Mutations in a minibinder directed at an invasion associated locus B protein

A tryptophan on one of the target's strands is the landmark of a site that also offers aliphatic, aromatic and polar side chains. The target is an invasion associated locus B family protein from Alphaproteobacteria, possibly a single domain of it, and the binder is a 63-residue minibinder with two helices. All structures and outcomes here are computed predictions about the interface, not measurements.

Target sequence: MGKLKKYFKITHILFVLVFLIPEAYATTSVQPQLKSKFGDWSVFTHSAGDRNICYIASTPIKQDPKDKNWTPNFFISRIDKNYNQPSLNIGYKLKDGTSISVKILNSTFALTSNEVGTNAWLMTEDEEKKLIEAMKKGYQMIIKGTSEFGTNTTDHYSLKGVIRSLQELDSVCSIS

Starting binder, the initial lead: MELTEEEEIARAILAMLSDEIFEALEAWEDGDNLTPEERERIRNLLRELFSAYFEVPLWLRSQ

Predicted structure:
Amino acid sequence: MGKLKKYFKITHILFVLVFLIPEAYATTSVQPQLKSKFGDWSVFTHSAGDRNICYIASTPIKQDPKDKNWTPNFFISRIDKNYNQPSLNIGYKLKDGTSISVKILNSTFALTSNEVGTNAWLMTEDEEKKLIEAMKKGYQMIIKGTSEFGTNTTDHYSLKGVIRSLQELDSVCSIS
Amino acid sequence: MELTEEEEIARAILAMLSDEIFEALEAWEDGDNLTPEERERIRNLLRELFSAYFEVPLWLRSQ
Repeated sequence: MGKLKKYFKITHILFVLVFLIPEAYATTSVQPQLKSKFGDWSVFTHSAGDRNICYIASTPIKQDPKDKNWTPNFFISRIDKNYNQPSLNIGYKLKDGTSISVKILNSTFALTSNEVGTNAWLMTEDEEKKLIEAMKKGYQMIIKGTSEFGTNTTDHYSLKGVIRSLQELDSVCSIS
Repeated sequence: MELTEEEEIARAILAMLSDEIFEALEAWEDGDNLTPEERERIRNLLRELFSAYFEVPLWLRSQ
């Protein structure tokens, strides 16, 4: 009962989709599998027949402020051999009119949230490629945002293993 | 393992989202035959579908 708010997006999808699909999609292979972990980055696959959904993900090694709780995740989804799509769930609803800052070495990127305010992306494929190239060159990724209640957060991600994890995506998600 | 009703519903949503992702990926593979507008629509769709997929409870994604 008390978990309905944190599943609000899922519940909304449930309300629309549950009416249409009672049990037809209950299969043994629907959940993602942890394939491997390299440093601080994990590789996941979700296989159905000859098709694969593949992504890598990480969580922060350090977060500020210490007296608040949020559970962010950074993902890079394999779309094709030449396109990986980075995305962020920052773990809270952003303050309206603000963007999320991602900094790696001397590069800074501004991510834009959706209407729900917990997910954020770069709007162009070119900026997405620039972010991934920066991630391959850097050691840390610093993500800053502002919650709807005005809390300024800083998430420190390690980039240790991100190159190897991206290479593993090419291996496990190759087109046959 | 015994699943709660919430977990069963989340698994059903995950399965439906994965099917939609597979269909969007197939549409993306037709890339050279897509107009720039169609390519952008599919890119935005993939972004939204993966975001929803990642919102499913972690215990389903990490098993």

1. Mutant R47D/F50N is predicted to be a severely compromised binder. In the current lead, binder R47 lies against target W121 and makes a backbone hydrogen bond to Q85, while binder F50 covers target I53, S77 and I79. The mutant cannot be placed reliably. Charge reversal, loss of nonpolar bulk or both may be responsible.

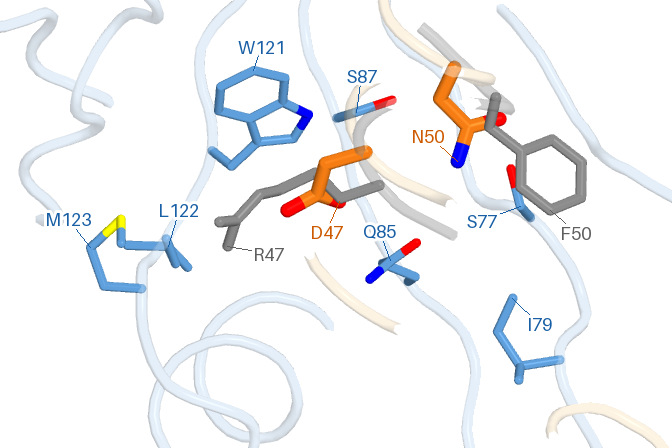
R47D and F50N are overlaid on the earlier pose near target S77, I79, Q85 and W121, with old side chains gray, new ones orange and target residues blue. Throughout, dashed lines are the polar contacts of just the one model drawn; some don't hold up in repeat predictions, and the text doesn't count them.

2. The L14F/F22L mutant is likely to bind far less avidly than the current lead. Binder position 14 moves from target Q31 to P32 and H46, while L22 retains target A48, R51, N52 and I53. The binder shifts: L25 and W28 leave target I79, and W28 loses its hydrogen bond to target D80. New contacts, including a salt bridge from binder D32 to target R78, apparently fail to compensate.

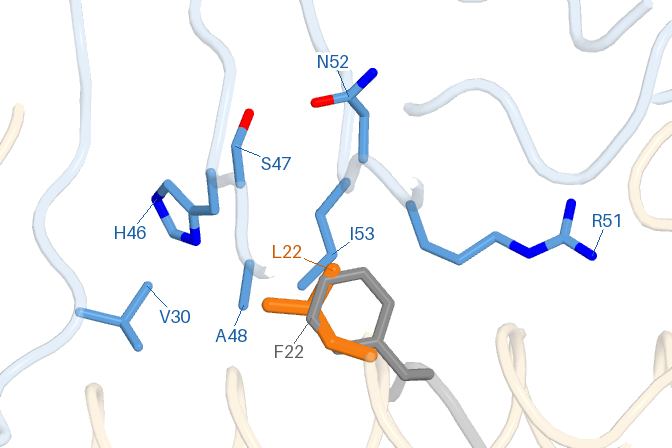
F22L is shown with target A48, R51, N52 and I53.

3. S18V/R61M is predicted to destabilize the complex. Binder S18 only grazes target H46 and I53, whereas V18 rests on V30 and H46. M61 reaches target P32, where R61 had no lasting partner. Despite this added nonpolar contact, binder L25 and W28 again leave target I79 and the hydrogen bond to target D80 breaks, which may explain the loss.

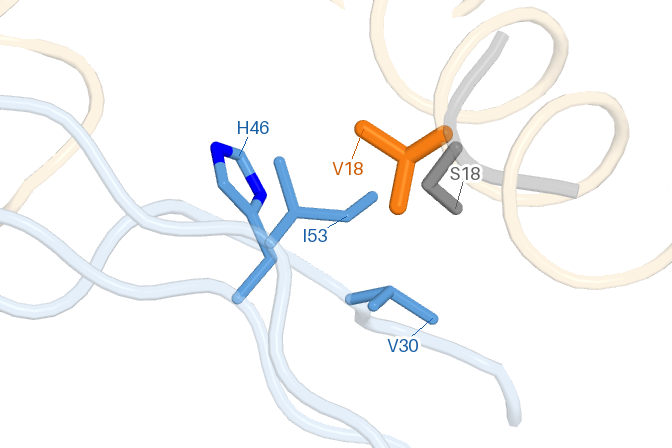
S18V is shown with target V30, H46 and I53.

4. Predicted affinity after F22L alone is essentially unchanged, and the mutation is not kept. Leucine holds target A48 and I53 but gives up R51 and N52, so a smaller hydrophobic residue seems sufficient. The loss in mutant 2 therefore probably involves L14F, alone or in combination.

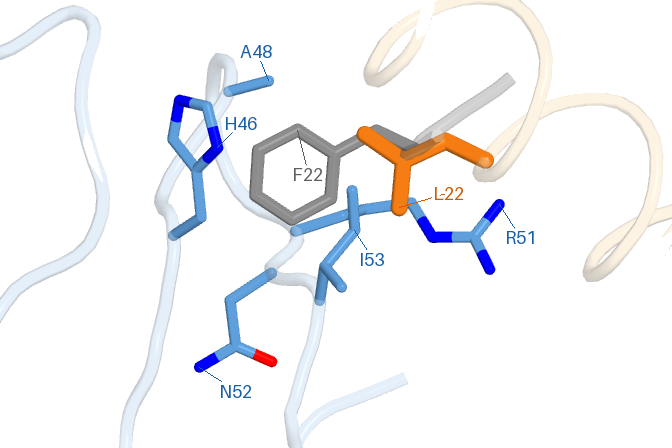
F22L is shown among target H46, A48, R51, N52 and I53.

5. Mutant E29R is modelled as an improved binder and becomes the current lead. Binder E29 had no persistent contact. In an adjusted pose, R29 hydrogen bonds to the backbone of target I79 and lies against I175. Arginine plausibly suits this spot because it is long and, unlike glutamate, can donate a hydrogen bond to a backbone carbonyl.

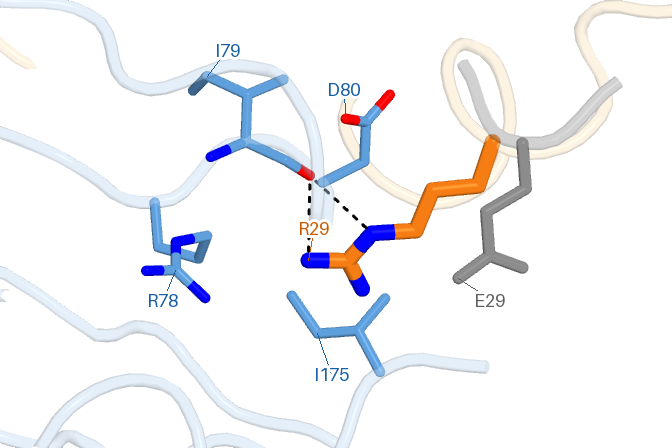
E29R is shown with target R78, I79, D80 and I175.

6. The M16S mutant is expected to bind about as well as the current lead and is set aside. Binder M16 touched target L17 and Y25 in the starting design, but neither methionine nor serine engages the target consistently in the E29R background. This may be why the mutation is tolerated despite a shifted pose.

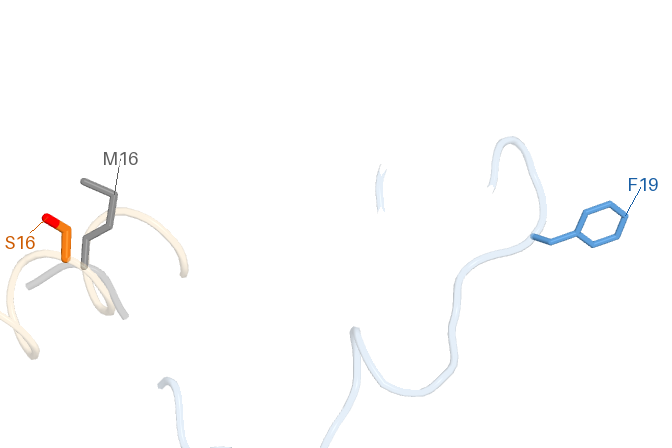
M16S is shown with target F19.

7. Y53T greatly destabilizes the modelled complex. Binder Y53 hydrogen bonds to target H46 and packs against H46 and Y55. Threonine, probably too short to reach, keeps none of this. As the binder moves, F54 loses target F75 and E55 loses its hydrogen bond to target T118. New contacts along helix 1 do not appear to make up the difference.

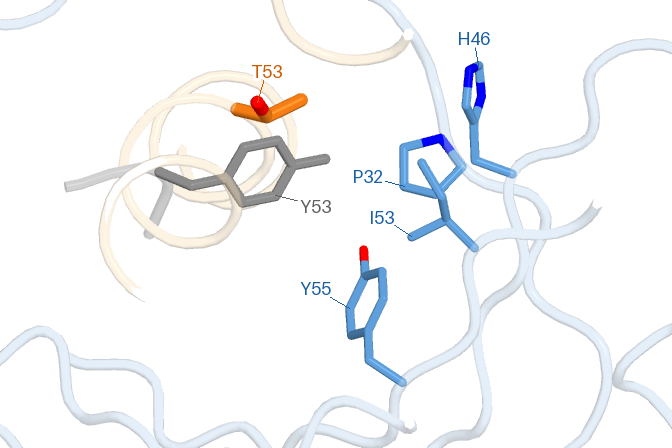
Y53T is shown with target P32, H46, I53 and Y55.

8. Computed affinity after F22Y/L25I is reduced. Binder Y22 keeps target R51, N52 and I53 and adds a hydrogen bond to the N52 backbone, but loses A48. Binder I25 contacts target I79 as leucine did. The pose changes, breaking contacts that include binder W28 with target D80 and binder Y53 with target Y55. This pair alone cannot show which mutation is costly.

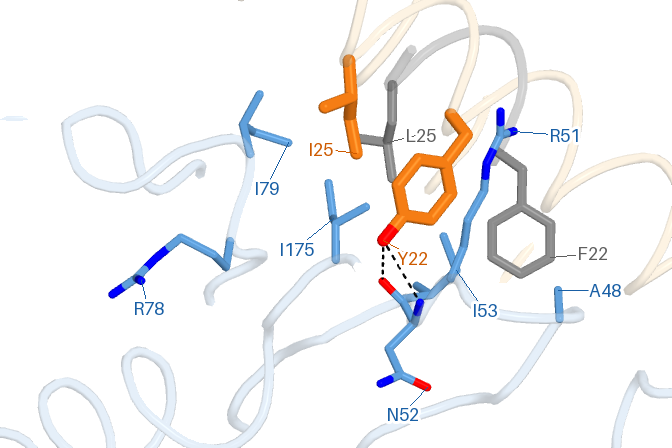
F22Y and L25I are shown with target A48, R51, N52, I53 and I79.

9. Mutant F22Y is predicted to be a compromised binder. Of the contacts F22 makes with target A48, R51, N52 and I53, tyrosine retains only R51. In the displaced pose, binder E26 loses its salt bridge to target R51, while binder R39 gains one to target E125. Since leucine was tolerated earlier, the added polarity or length of the hydroxyl is a likely cause, and could also account for mutant 8.

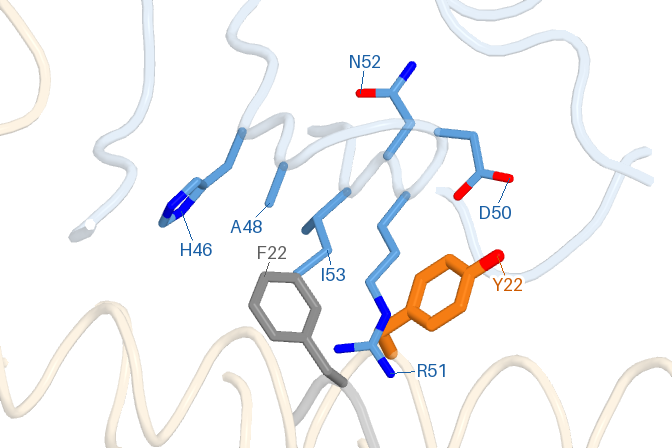
F22Y is shown with target A48, R51, N52 and I53.

10. The I9R/M16S mutant is likely to bind about as well as the current lead and is not retained. Binder I9 rests on target F15, whereas R9 finds no stable partner, and position 16 remains unengaged. The contact at position 9 appears dispensable.

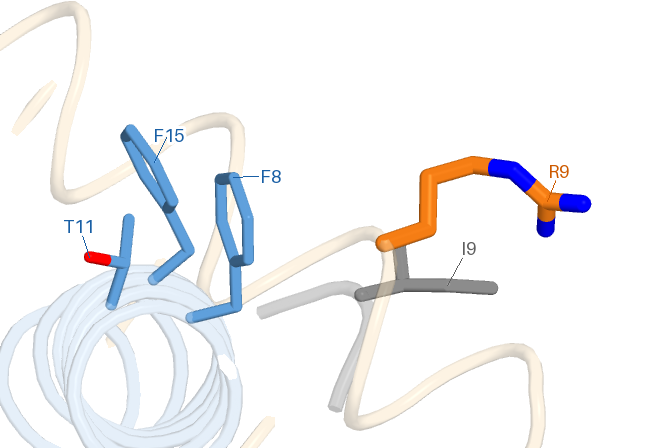
I9R is shown with target F8, T11 and F15.

11. R47E/F50M is predicted to destabilize the complex severely. In the current lead, binder R47 contacts target W121 and hydrogen bonds to the backbone of L122, while binder F50 covers target I53, S77 and I79. No dependable pose emerges for the mutant. As in mutant 1, an acidic residue may be a poor neighbor for the electron-rich tryptophan ring, but both mutants also remove the ring at position 50.

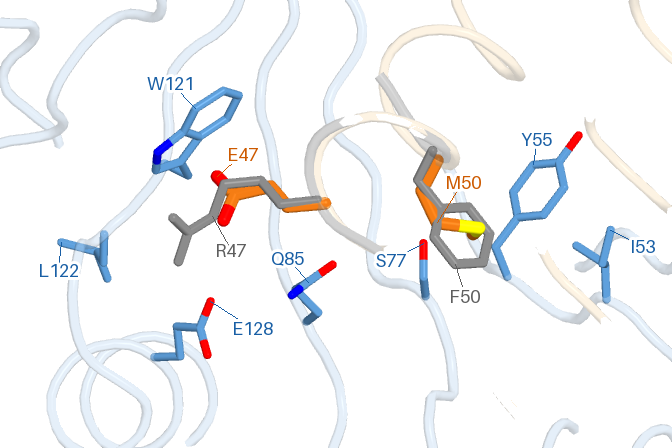
R47E and F50M are overlaid on the earlier pose near target I53, S77, W121 and L122.

12. Predicted affinity after E48R is about the same, so the current lead stands. Binder E48 only brushes target W121, and R48 makes no sustained contact. Charge reversal is probably tolerated because this position is marginal to the interface.

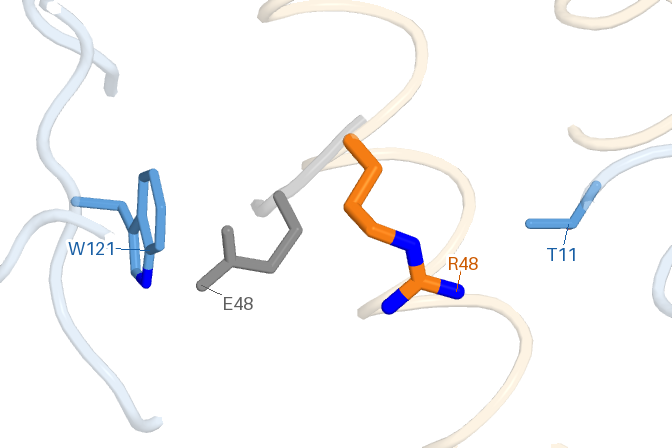
E48R is shown with target T11 and W121.

13. Mutant E5Q/D19T is modelled as equivalent to the current lead and is not kept. Binder position 5 loses a faint contact with target H12, and the previously unengaged position 19 gains one with target Y25. A salt bridge also forms between binder R39 and target E125, without evident net benefit.

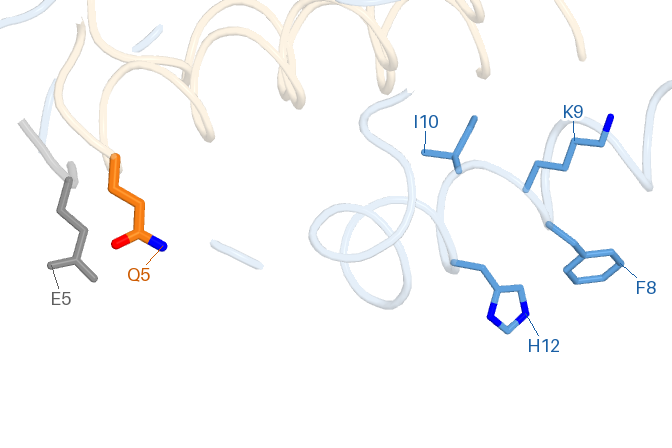
E5Q is shown with target F8, K9, I10 and H12.

14. The F50W/S51I mutant is expected to bind more avidly than the current lead and replaces it. Binder W50 keeps target I53 and S77, releases I79 and extends to C54 and Y55. Binder I51 keeps the contact serine made with target N119 and adds W121. Both larger side chains plausibly cover the strands more fully, although their contributions cannot be separated. In the new pose, binder S18 settles on target H46 and I53, and binder R39 pairs with target E125. The binder gives up the F22 contact with target A48, the E26 salt bridge to target R51 and the R29 hydrogen bond to target I79.

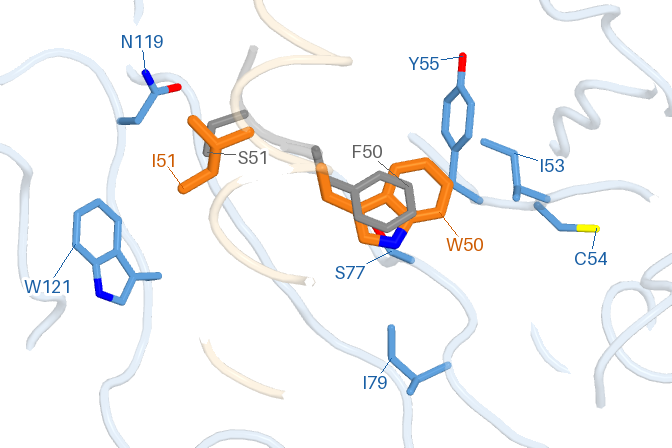
F50W and S51I are shown with target I53, C54, Y55, S77, N119 and W121.

15. R61A leaves the predicted stability of the complex essentially unchanged and is not adopted. Neither arginine nor alanine at this binder position holds a contact with the target, consistent with the lack of effect.

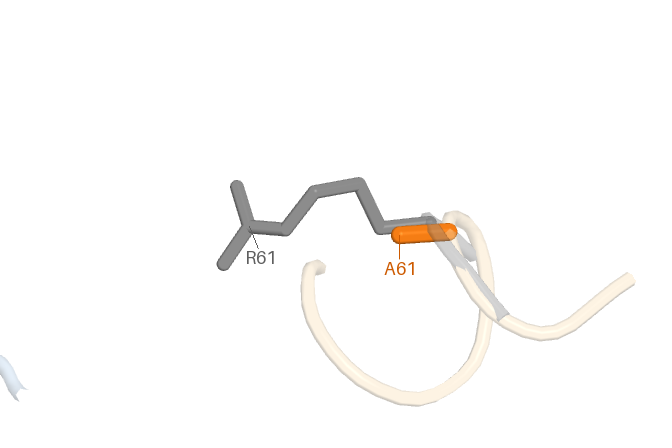
R61A is shown with the old binder overlaid on the new pose and no target residue near enough to draw.

16. Computed affinity after E40Y/R47Y is sharply reduced. In the current lead, binder E40 skims target M123 and binder R47 lies against target W121. The mutant has no reliable placement. Replacement of R47 again accompanies a large loss, but E40Y may equally be responsible.

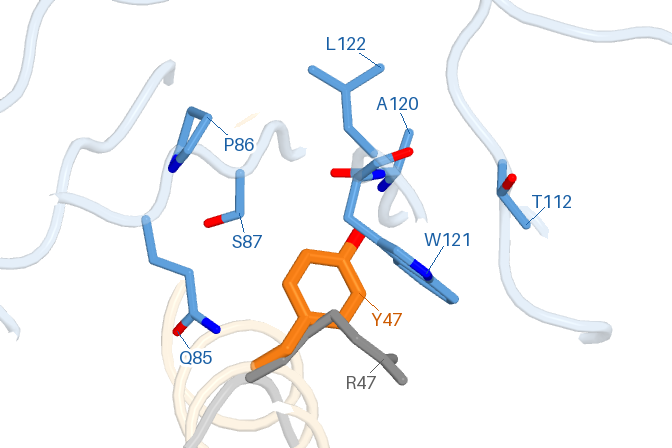
R47Y is overlaid on the earlier pose near target Q85, S87, W121 and L122.

17. Mutant E40G is predicted to be a severely compromised binder. Binder E40 makes only glancing contact with target M123, yet the glycine mutant yields no trustworthy pose. The contacts do not explain this. Glycine may weaken helix 2, or glutamate may have an indirect role that is also lost in mutant 16.

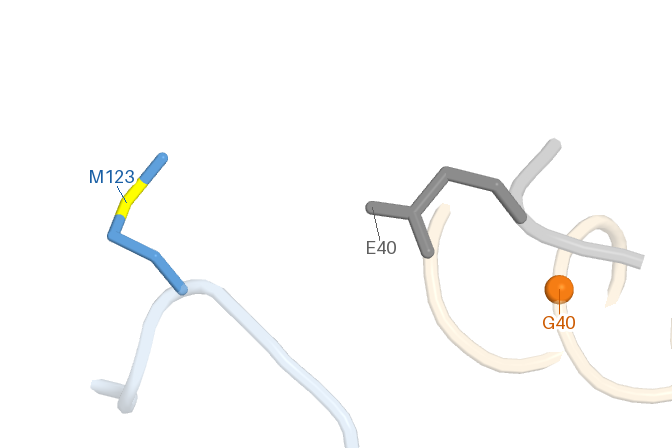
E40G is shown with target M123.

The best design overall is mutant 14, which carries E29R, F50W and S51I. It is predicted to bind far better than the starting design, and its interface is modelled with confidence.

Final binder: MELTEEEEIARAILAMLSDEIFEALEAWRDGDNLTPEERERIRNLLRELWIAYFEVPLWLRSQ

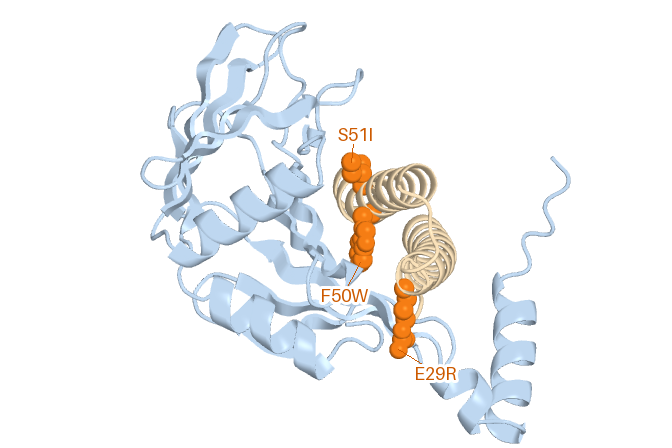
The final complex is shown with the target pale blue, the binder pale orange and the side chains changed by E29R, F50W and S51I as orange spheres.

The predictions favor broad aromatic and aliphatic coverage of the target's strands by binder helix 2. Tryptophan at 50 and isoleucine at 51 are preferred as a pair, together spanning target I53, C54, Y55, S77, N119 and W121. Position 53 favors tyrosine, which both packs against and hydrogen bonds to target H46, while binder F54 covers target Y55 and F75. Binder R47, beside target W121, is best retained, although it was never mutated alone. Binder R39 and R43 add salt bridges to target E125 and E128, but neither was varied.

On helix 1, the predictions favor a nonpolar residue at 22, phenylalanine or leucine, against target I53. They also favor poses that keep binder L25 and W28 on target I79, with W28 hydrogen bonded to target D80. Arginine is preferred to glutamate at 29, although its hydrogen bond does not persist in the final pose. Binder positions 5, 9, 16, 19, 48 and 61 tolerate the mutations tried. The predictions argue against tyrosine at 22, threonine at 53, glycine at 40, an acidic residue at 47 combined with loss of the ring at 50, and added hydrophobic contacts that come at the expense of target I79 and D80.